# Mutating a minibinder against 7-cyano-7-deazaguanine reductase

The target was NADPH-dependent 7-cyano-7-deazaguanine reductase, a bacterial enzyme of queuosine biosynthesis.

Target sequence: MPPIDDEPHGSRMIREARLEAIDNRRPDRDYTVHCTIPEFTCLCPRSGFPDFATLFIRYVPGPRCVELRSLKLYINGFRDRPVFHEDVVNVVLDDLVALLEPRYCEVVGDFNVRGNIHTVVRAVHRDPGWTGEPLPWWGMKVAQGDGFPPDGR

Its binding site comprised a strand running from I117 to R126, a neighbouring helix bearing E86, D87, N90 and D94, and loop residues including R46, F84, V113, G115 and N116.

The starting minibinder had 89 residues: NLYEIEILGRDARTGEEVPINVTVTKDRGDYVIRVAQVVGNLEAEVFMRLRNFTKEQIREILRRLYASSQGFTFNEVVRRLEEIIEEVQ

A model of the two together, with the target as the first chain:
């Protein structure tokens, strides 16, 4: 049977979505960018079945901001990759930090409950020379089965 | 914190010895295990909410994790913890 995608492509050369950056036009300010990816999907390395999560990305830009279409394509590239929960969150963080050189960057993966276990993974990078603080999440607390982010306490 | 242990971990990037902290709290009847490591400007943590576990199961999980995870990276500790949780329940 032919593949579901019959669209003729010039090549299959790069499904590998690459993060792209744009210049930060206000490097004189410490502002916080929030991105939510509500339907993040990857594969469980043990079972091969999909793992589902909401990813939360929050950063204080240095010289560059992420170009949002490229972020969407990059994230979609994980749908067929076997990765552990903590690995994927850290990989996303590392790729964002390398591209953006942010003052602060945080990635949180709030994974769907499997069995009796709800797992949340958080990874943070802070530029050593930066003394500021990002704007707070709405009173961030670790999700303990009640969703993420918390309601402001 | 109800319980707290420290594993002699290592930094996956350099191999240097860096502690990994494991803490347990109880929230609305469930135990929450936190695994955390700080390496310079990088912070990582995992929270696992465990429903329908007993205090004795939690103590056994921590005992086995401590005994079997020395020298591990953060990711290796998290994976070992997941294995132990499945074996105990």
């Amino acid at each position: 049977m032919p593949p579901i995608d019959d669209e003729p492509h010039g090549s299959r050369m790069i499904r590998e979505a690459r993060l792209e950056a744009i210049d930060n036009r206000r490097p004189d300010r410490d502002y916080t960018v929030h991105c939510t990816i509500p339907e993040f999907t990857c594969l469980c390395p043990r079972s091969g079945f999909p793992d589902f999560a909401t990813l939360f990305i929050r950063y204080v830009p240095g010289p560059r901001c992420v170009e949002l279409r490229s972020l969407k394509l990059y994230i979609n590239g994980f749908r067929d990759r076997p990765v552990f929960h903590e690995d994927v969150v850290n990989v996303v963080l590392d790729d964002l930090v390398a591209l953006l050189e942010p003052r602060y960057c945080e990635v949180v993966g709030d994974f769907n409950v499997r069995g009796n276990i709800h797992t949340v993974v958080r990874a943070v990078h802070r530029d050593p020379g930066w003394t500021g603080e990002p704007l707070p999440w709405w009173g961030m607390k670790v999700a303990q089965g009640d969703g993420f982010p918390p309601d402001g306490r | 914190n109800l319980y707290e242990i420290e594993i002699l971990g290592r930094d996956a990037r350099t191999g240097e010895e860096v502690p990994i902290n494991v803490t347990v709290t109880k929230d609305r009847g469930d135990y929450v295990i936190r695994v955390a490591q700080v390496v310079g400007n990088l912070e990582a943590e995992v929270f696992m909410r465990l429903r329908n576990f007993t205090k004795e199961q939690i103590r056994e999980i921590l005992r086995r994790l401590y005994a079997s995870s020395q020298g591990f990276t953060f990711n290796e500790v998290v994976r070992r913890l997941e294995e132990i949780i499945e074996e105990v329940q």

Its fourth strand paired with the target strand, and its second helix faced the target helix. All structures and binding changes described here were computed by a structure prediction model, not measured. Each round mutated the parent sequence, meaning the best design up to that point.

## Round 1: E45K

As a result of E45K, predicted affinity toward the target fell. Binder E45, in the fourth strand, had packed against target R122 and formed a salt bridge with it. Lysine kept the backbone pairing but placed a positive charge beside the arginine. New hydrogen bonds to the backbone of target G152 and R153 apparently did not compensate, and E45 was retained.

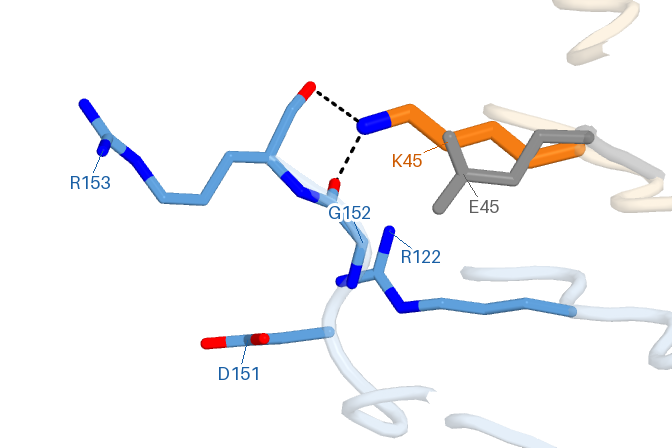
E45K near target R122, G152 and R153, with the old side chain in gray, the new one in orange and target residues in blue. Dashes in these pictures mark polar contacts in a single prediction; a bond that most other predictions lack is treated as absent in the text.

## Round 2: N41W

N41W was expected to weaken binding. From a binder loop, N41 had hydrogen-bonded to target H125 and the backbone of R126. Tryptophan preserved only the packing against target P128, and even the backbone pairing with R126 disappeared. A compact amide probably suited this polar spot better than a bulky ring, and N41 stayed.

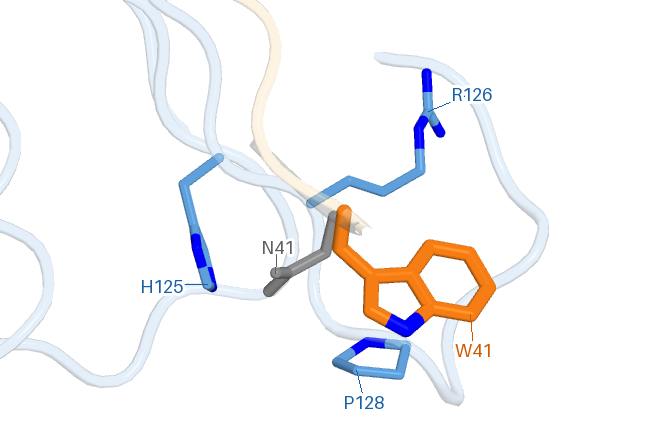
N41W with target H125, R126 and P128.

## Round 3: D27E

For the D27E variant, the modelled interface bound much as before. Neither acidic residue made lasting contact with the target from this position in the binder's second strand, so the longer side chain presumably had little to affect. The mutation was set aside.

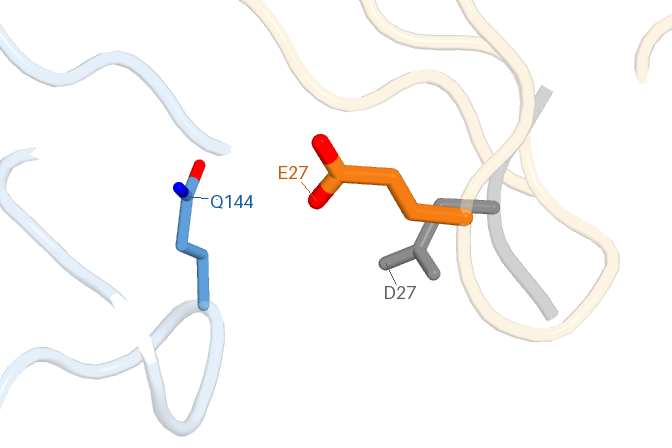
D27E with target Q144.

## Round 4: I85L

After I85L, the binder showed a predicted gain in affinity over the parent sequence. Both residues packed against target I117 from the binder's second helix, but leucine branches farther from the backbone and generally suits helices better, which may have improved the fit. Binder Q89 also gained a hydrogen bond to the backbone of target G115. I85L was carried forward.

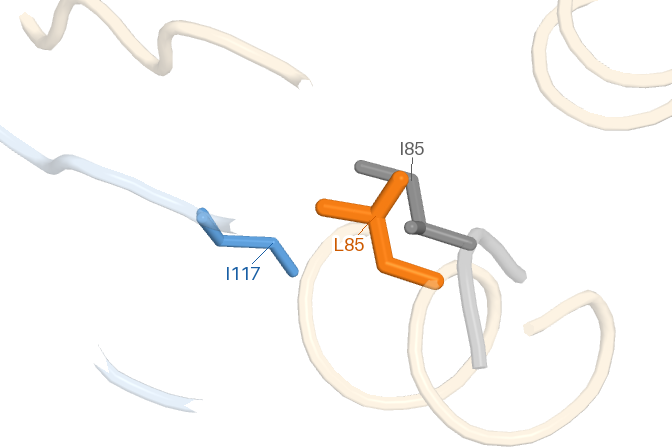
I85L with target I117.

## Round 5: L50Q

L50Q, applied to the new parent sequence, yielded a looser binder in the prediction. L50, in the fourth strand, had packed against target I117, whereas glutamine only grazed N116 and I117. Binder R51 also lost its packing and backbone pairing with target N116, although binder R28 gained packing against target D146. Removing a hydrophobic contact likely loosened this end of the strand, and L50 was kept.

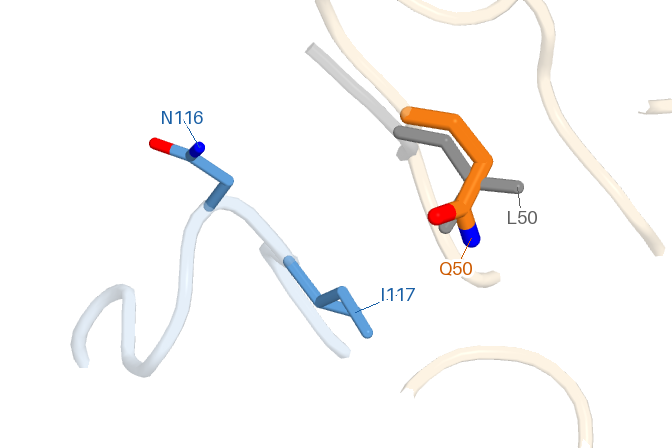
L50Q with target N116 and I117.

## Round 6: V32A

With V32A, the computed result was essentially no change in binding. Neither valine nor alanine engaged the target steadily from the binder's third strand. Contacts appeared elsewhere, between binder R28, E43 and F47 and target Q144, V124 and D146 respectively, but brought no evident benefit. The parent sequence stood.

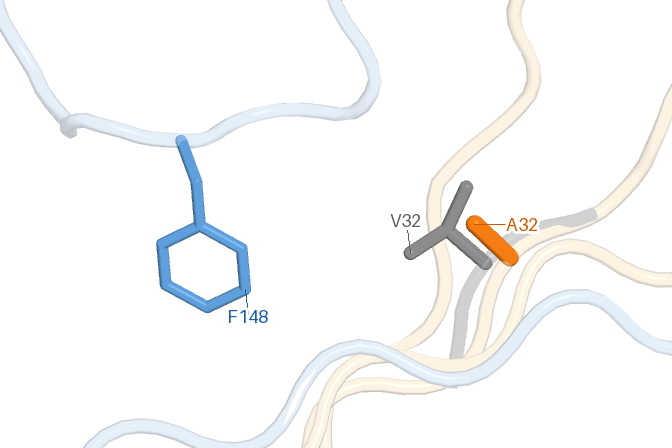
V32A with target F148.

## Round 7: F47N

As a result of F47N, predicted affinity was neither gained nor lost. This fourth-strand residue paired with target V120 through its backbone, and asparagine did so just as phenylalanine had. The aromatic ring therefore seemed dispensable for binding, but with no gain from replacing it, F47 remained.

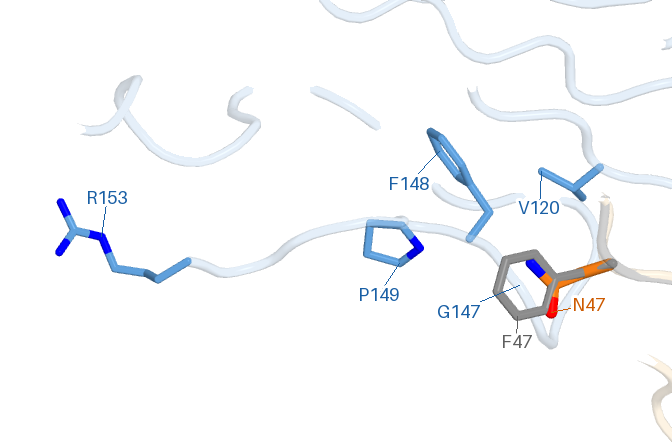
F47N with target V120, F148 and neighbouring residues.

## Round 8: F74V

F74V was expected to reduce affinity. F74, in the binder's second helix, had only brushed target E86, and valine made no persistent contact. Far along the helix, binder Q89 exchanged its hydrogen bond to target G115 for packing against N116. The direct contacts explained little, though the large ring may have helped position the helix. F74 was retained.

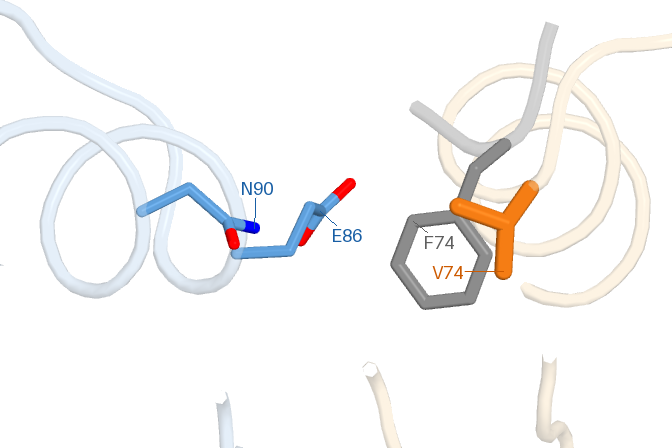
F74V with target E86 and N90.

## Round 9: N52K

For the N52K variant, the interface was predicted to bind no differently. Asparagine and lysine alike made only glancing contact with target N116 from this binder loop. Binder R13 gained a salt bridge with target D94, and binder F53 packed against target I117, without a net advantage. The mutation was not adopted.

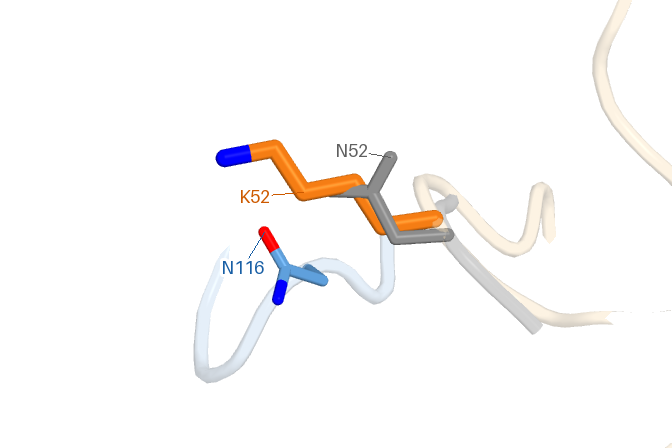
N52K with target N116.

## Round 10: V32I

After V32I, the binder's modelled affinity was on a par with that of the parent sequence. The larger side chain reached target F148, which valine had not steadily touched. Together with the alanine variant, this suggested that position 32 tolerated aliphatic residues of different sizes while contributing little to binding. V32 stayed.

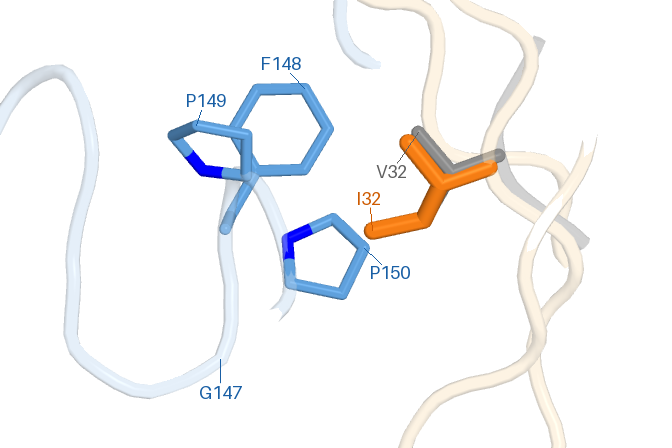
V32I with target F148 and its neighbours G147, P149 and P150.

## Round 11: E82R

E82R yielded a binder predicted to hold the target more tightly. In the binder's second helix, E82 had placed a negative charge close to target E86. Arginine turned that likely repulsion into a salt bridge, which apparently outweighed the loss of another between binder E83 and target R46. E82R joined I85L in the parent sequence.

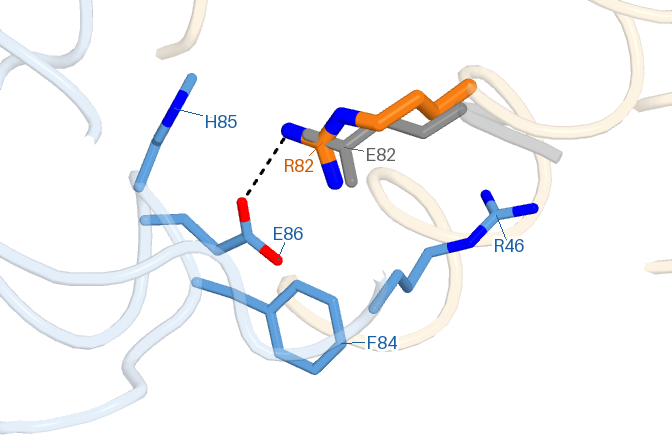
E82R with target R46, F84, H85 and E86.

## Round 12: R51F

With R51F, the computed result was an improvement in binding. R51, in the loop just past the fourth strand, had paired with the backbone of target N116. Phenylalanine kept that pairing and packed against target V113, N116 and H118, while binder R28 lost a hydrogen bond to the backbone of target G145. The flat, nonpolar ring probably covered this patch better than a flexible, charged chain. R51F was carried forward alongside I85L and E82R.

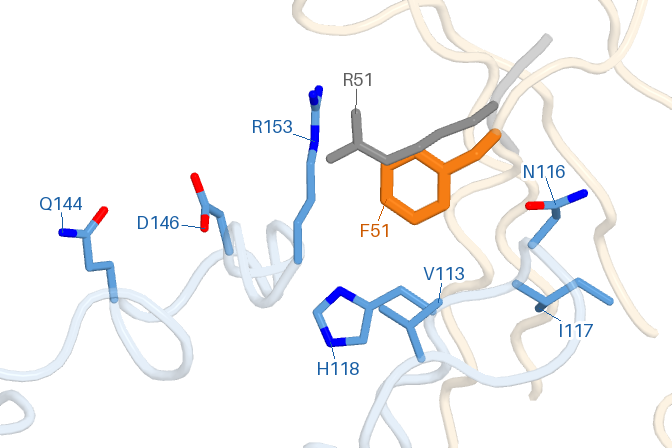
R51F with target V113, N116, H118 and surrounding residues.

## Round 13: F47W

As a result of F47W, predicted affinity stayed about level. Tryptophan maintained the backbone pairing with target V120 and added packing against target F148 and P150. Since neither a small polar residue nor a larger ring had mattered much here, the backbone appeared to be this position's main contribution. F47 was kept.

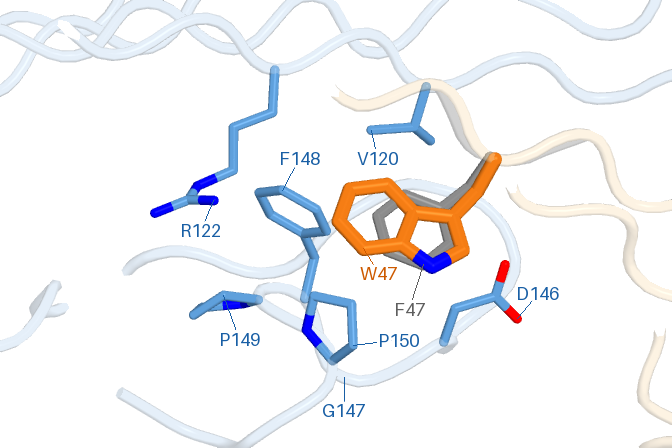
F47W with target V120, F148, P150 and nearby residues.

## Round 14: E45A

E45A was expected to leave binding roughly as it was. Alanine gave up the salt bridge with target R122 but preserved the backbone pairing. Elsewhere, binder R49 gained packing against target F148, and binder N41 lost a hydrogen bond to the backbone of target R126. The salt bridge thus seemed dispensable, suggesting that the penalty in round 1 came mainly from the added positive charge. The parent sequence was unchanged.

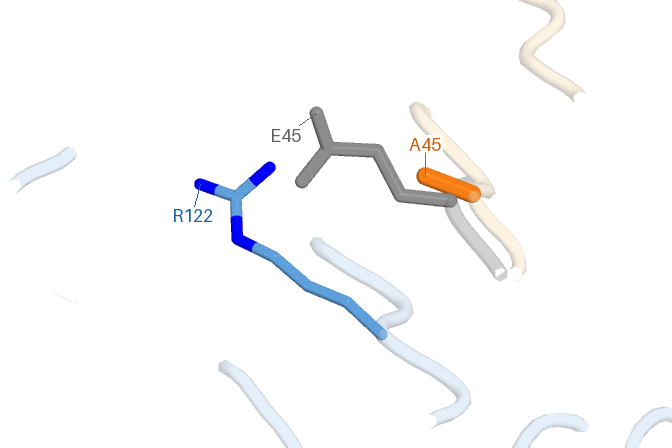
E45A with target R122.

## Round 15: E45R

For the E45R variant, the modelled interface bound far worse. The backbone pairing survived, but the salt bridge gave way to an arginine close to target R122. Because alanine had been tolerated, repulsion between like charges was a likelier cause than the missing glutamate. The mutation was discarded.

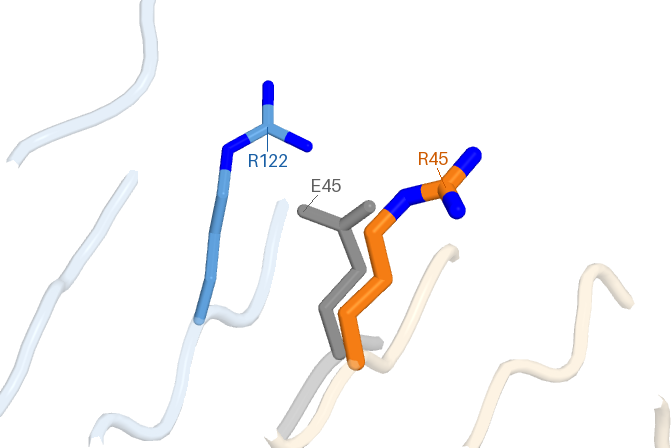
E45R with target R122.

## Round 16: N75Q

After N75Q, predicted affinity roughly matched that of the parent sequence. N75, in the binder's second helix, had packed against target E86 and hydrogen-bonded to D87. The longer glutamine only skimmed target E86, D87 and N90, while binder E43 gained packing against target V124. The asparagine's contacts appeared not to be essential, but nothing was gained and N75 remained.

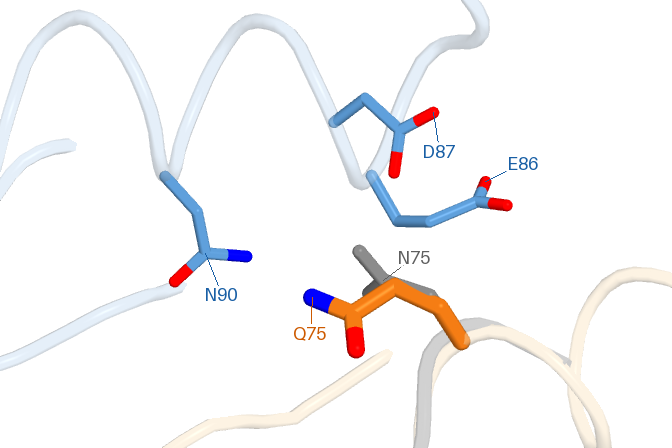
N75Q with target E86, D87 and N90.

## Round 17: E45K

E45K, now applied to the parent sequence carrying E82R, I85L and R51F, again yielded a looser binder in the prediction. Lysine kept the backbone pairing and hydrogen-bonded to the backbone of target G152, but brought a like charge next to target R122. Binder E43 also lost its own salt bridge with that arginine. The result supported the repulsion inferred earlier, and E45 was retained.

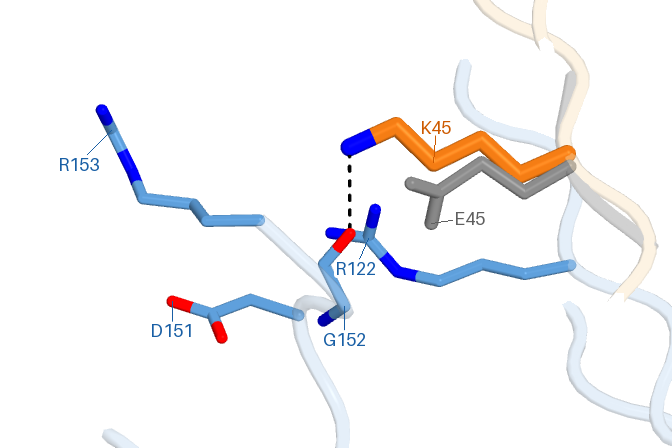
E45K with target R122, D151, G152 and R153.

## The final design

The best design overall was R51F/E82R/I85L. It was predicted to bind far better than the starting minibinder, and its interface was modelled with confidence.

Final sequence: NLYEIEILGRDARTGEEVPINVTVTKDRGDYVIRVAQVVGNLEAEVFMRLFNFTKEQIREILRRLYASSQGFTFNEVVRRLREILEEVQ

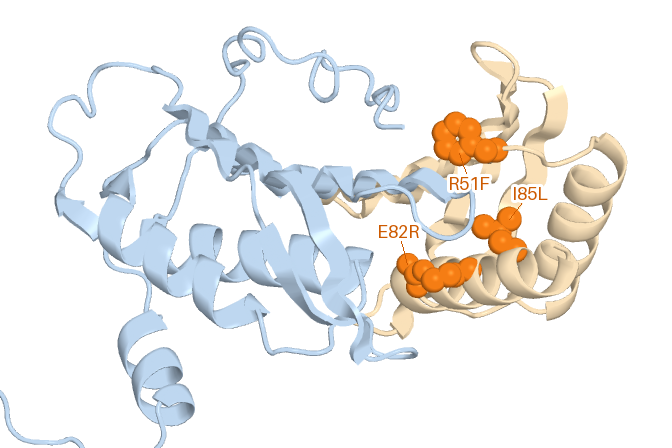
The whole final complex, with the target in pale blue, the binder in pale orange and the side chains that differ from the start as orange spheres.

## What the target wants from a binder

The predictions favored a binder built on strand pairing, with the backbones of binder residues 41, 43, 45, 47, 49 and 51 meeting target R126, V124, R122, V120, H118 and N116. At one end, the compact, polar N41 was preferred to tryptophan. At the other, the model favored hydrophobic side chains: leucine at binder positions 50 and 85 against target I117, which binder M48 also touched, and phenylalanine at 51 over target V113, N116 and H118.

The predictions also favored keeping like charges apart. Arginine at binder position 82 suited target E86, while position 45, facing target R122, accepted glutamate or alanine. The changes to avoid were lysine or arginine at 45, a polar glutamine at 50 and, for less clear reasons, shrinking F74 to valine. Binder positions 27, 32, 47, 52 and 75 tolerated the mutations tried, and extra packing against target F148 brought no predicted gain.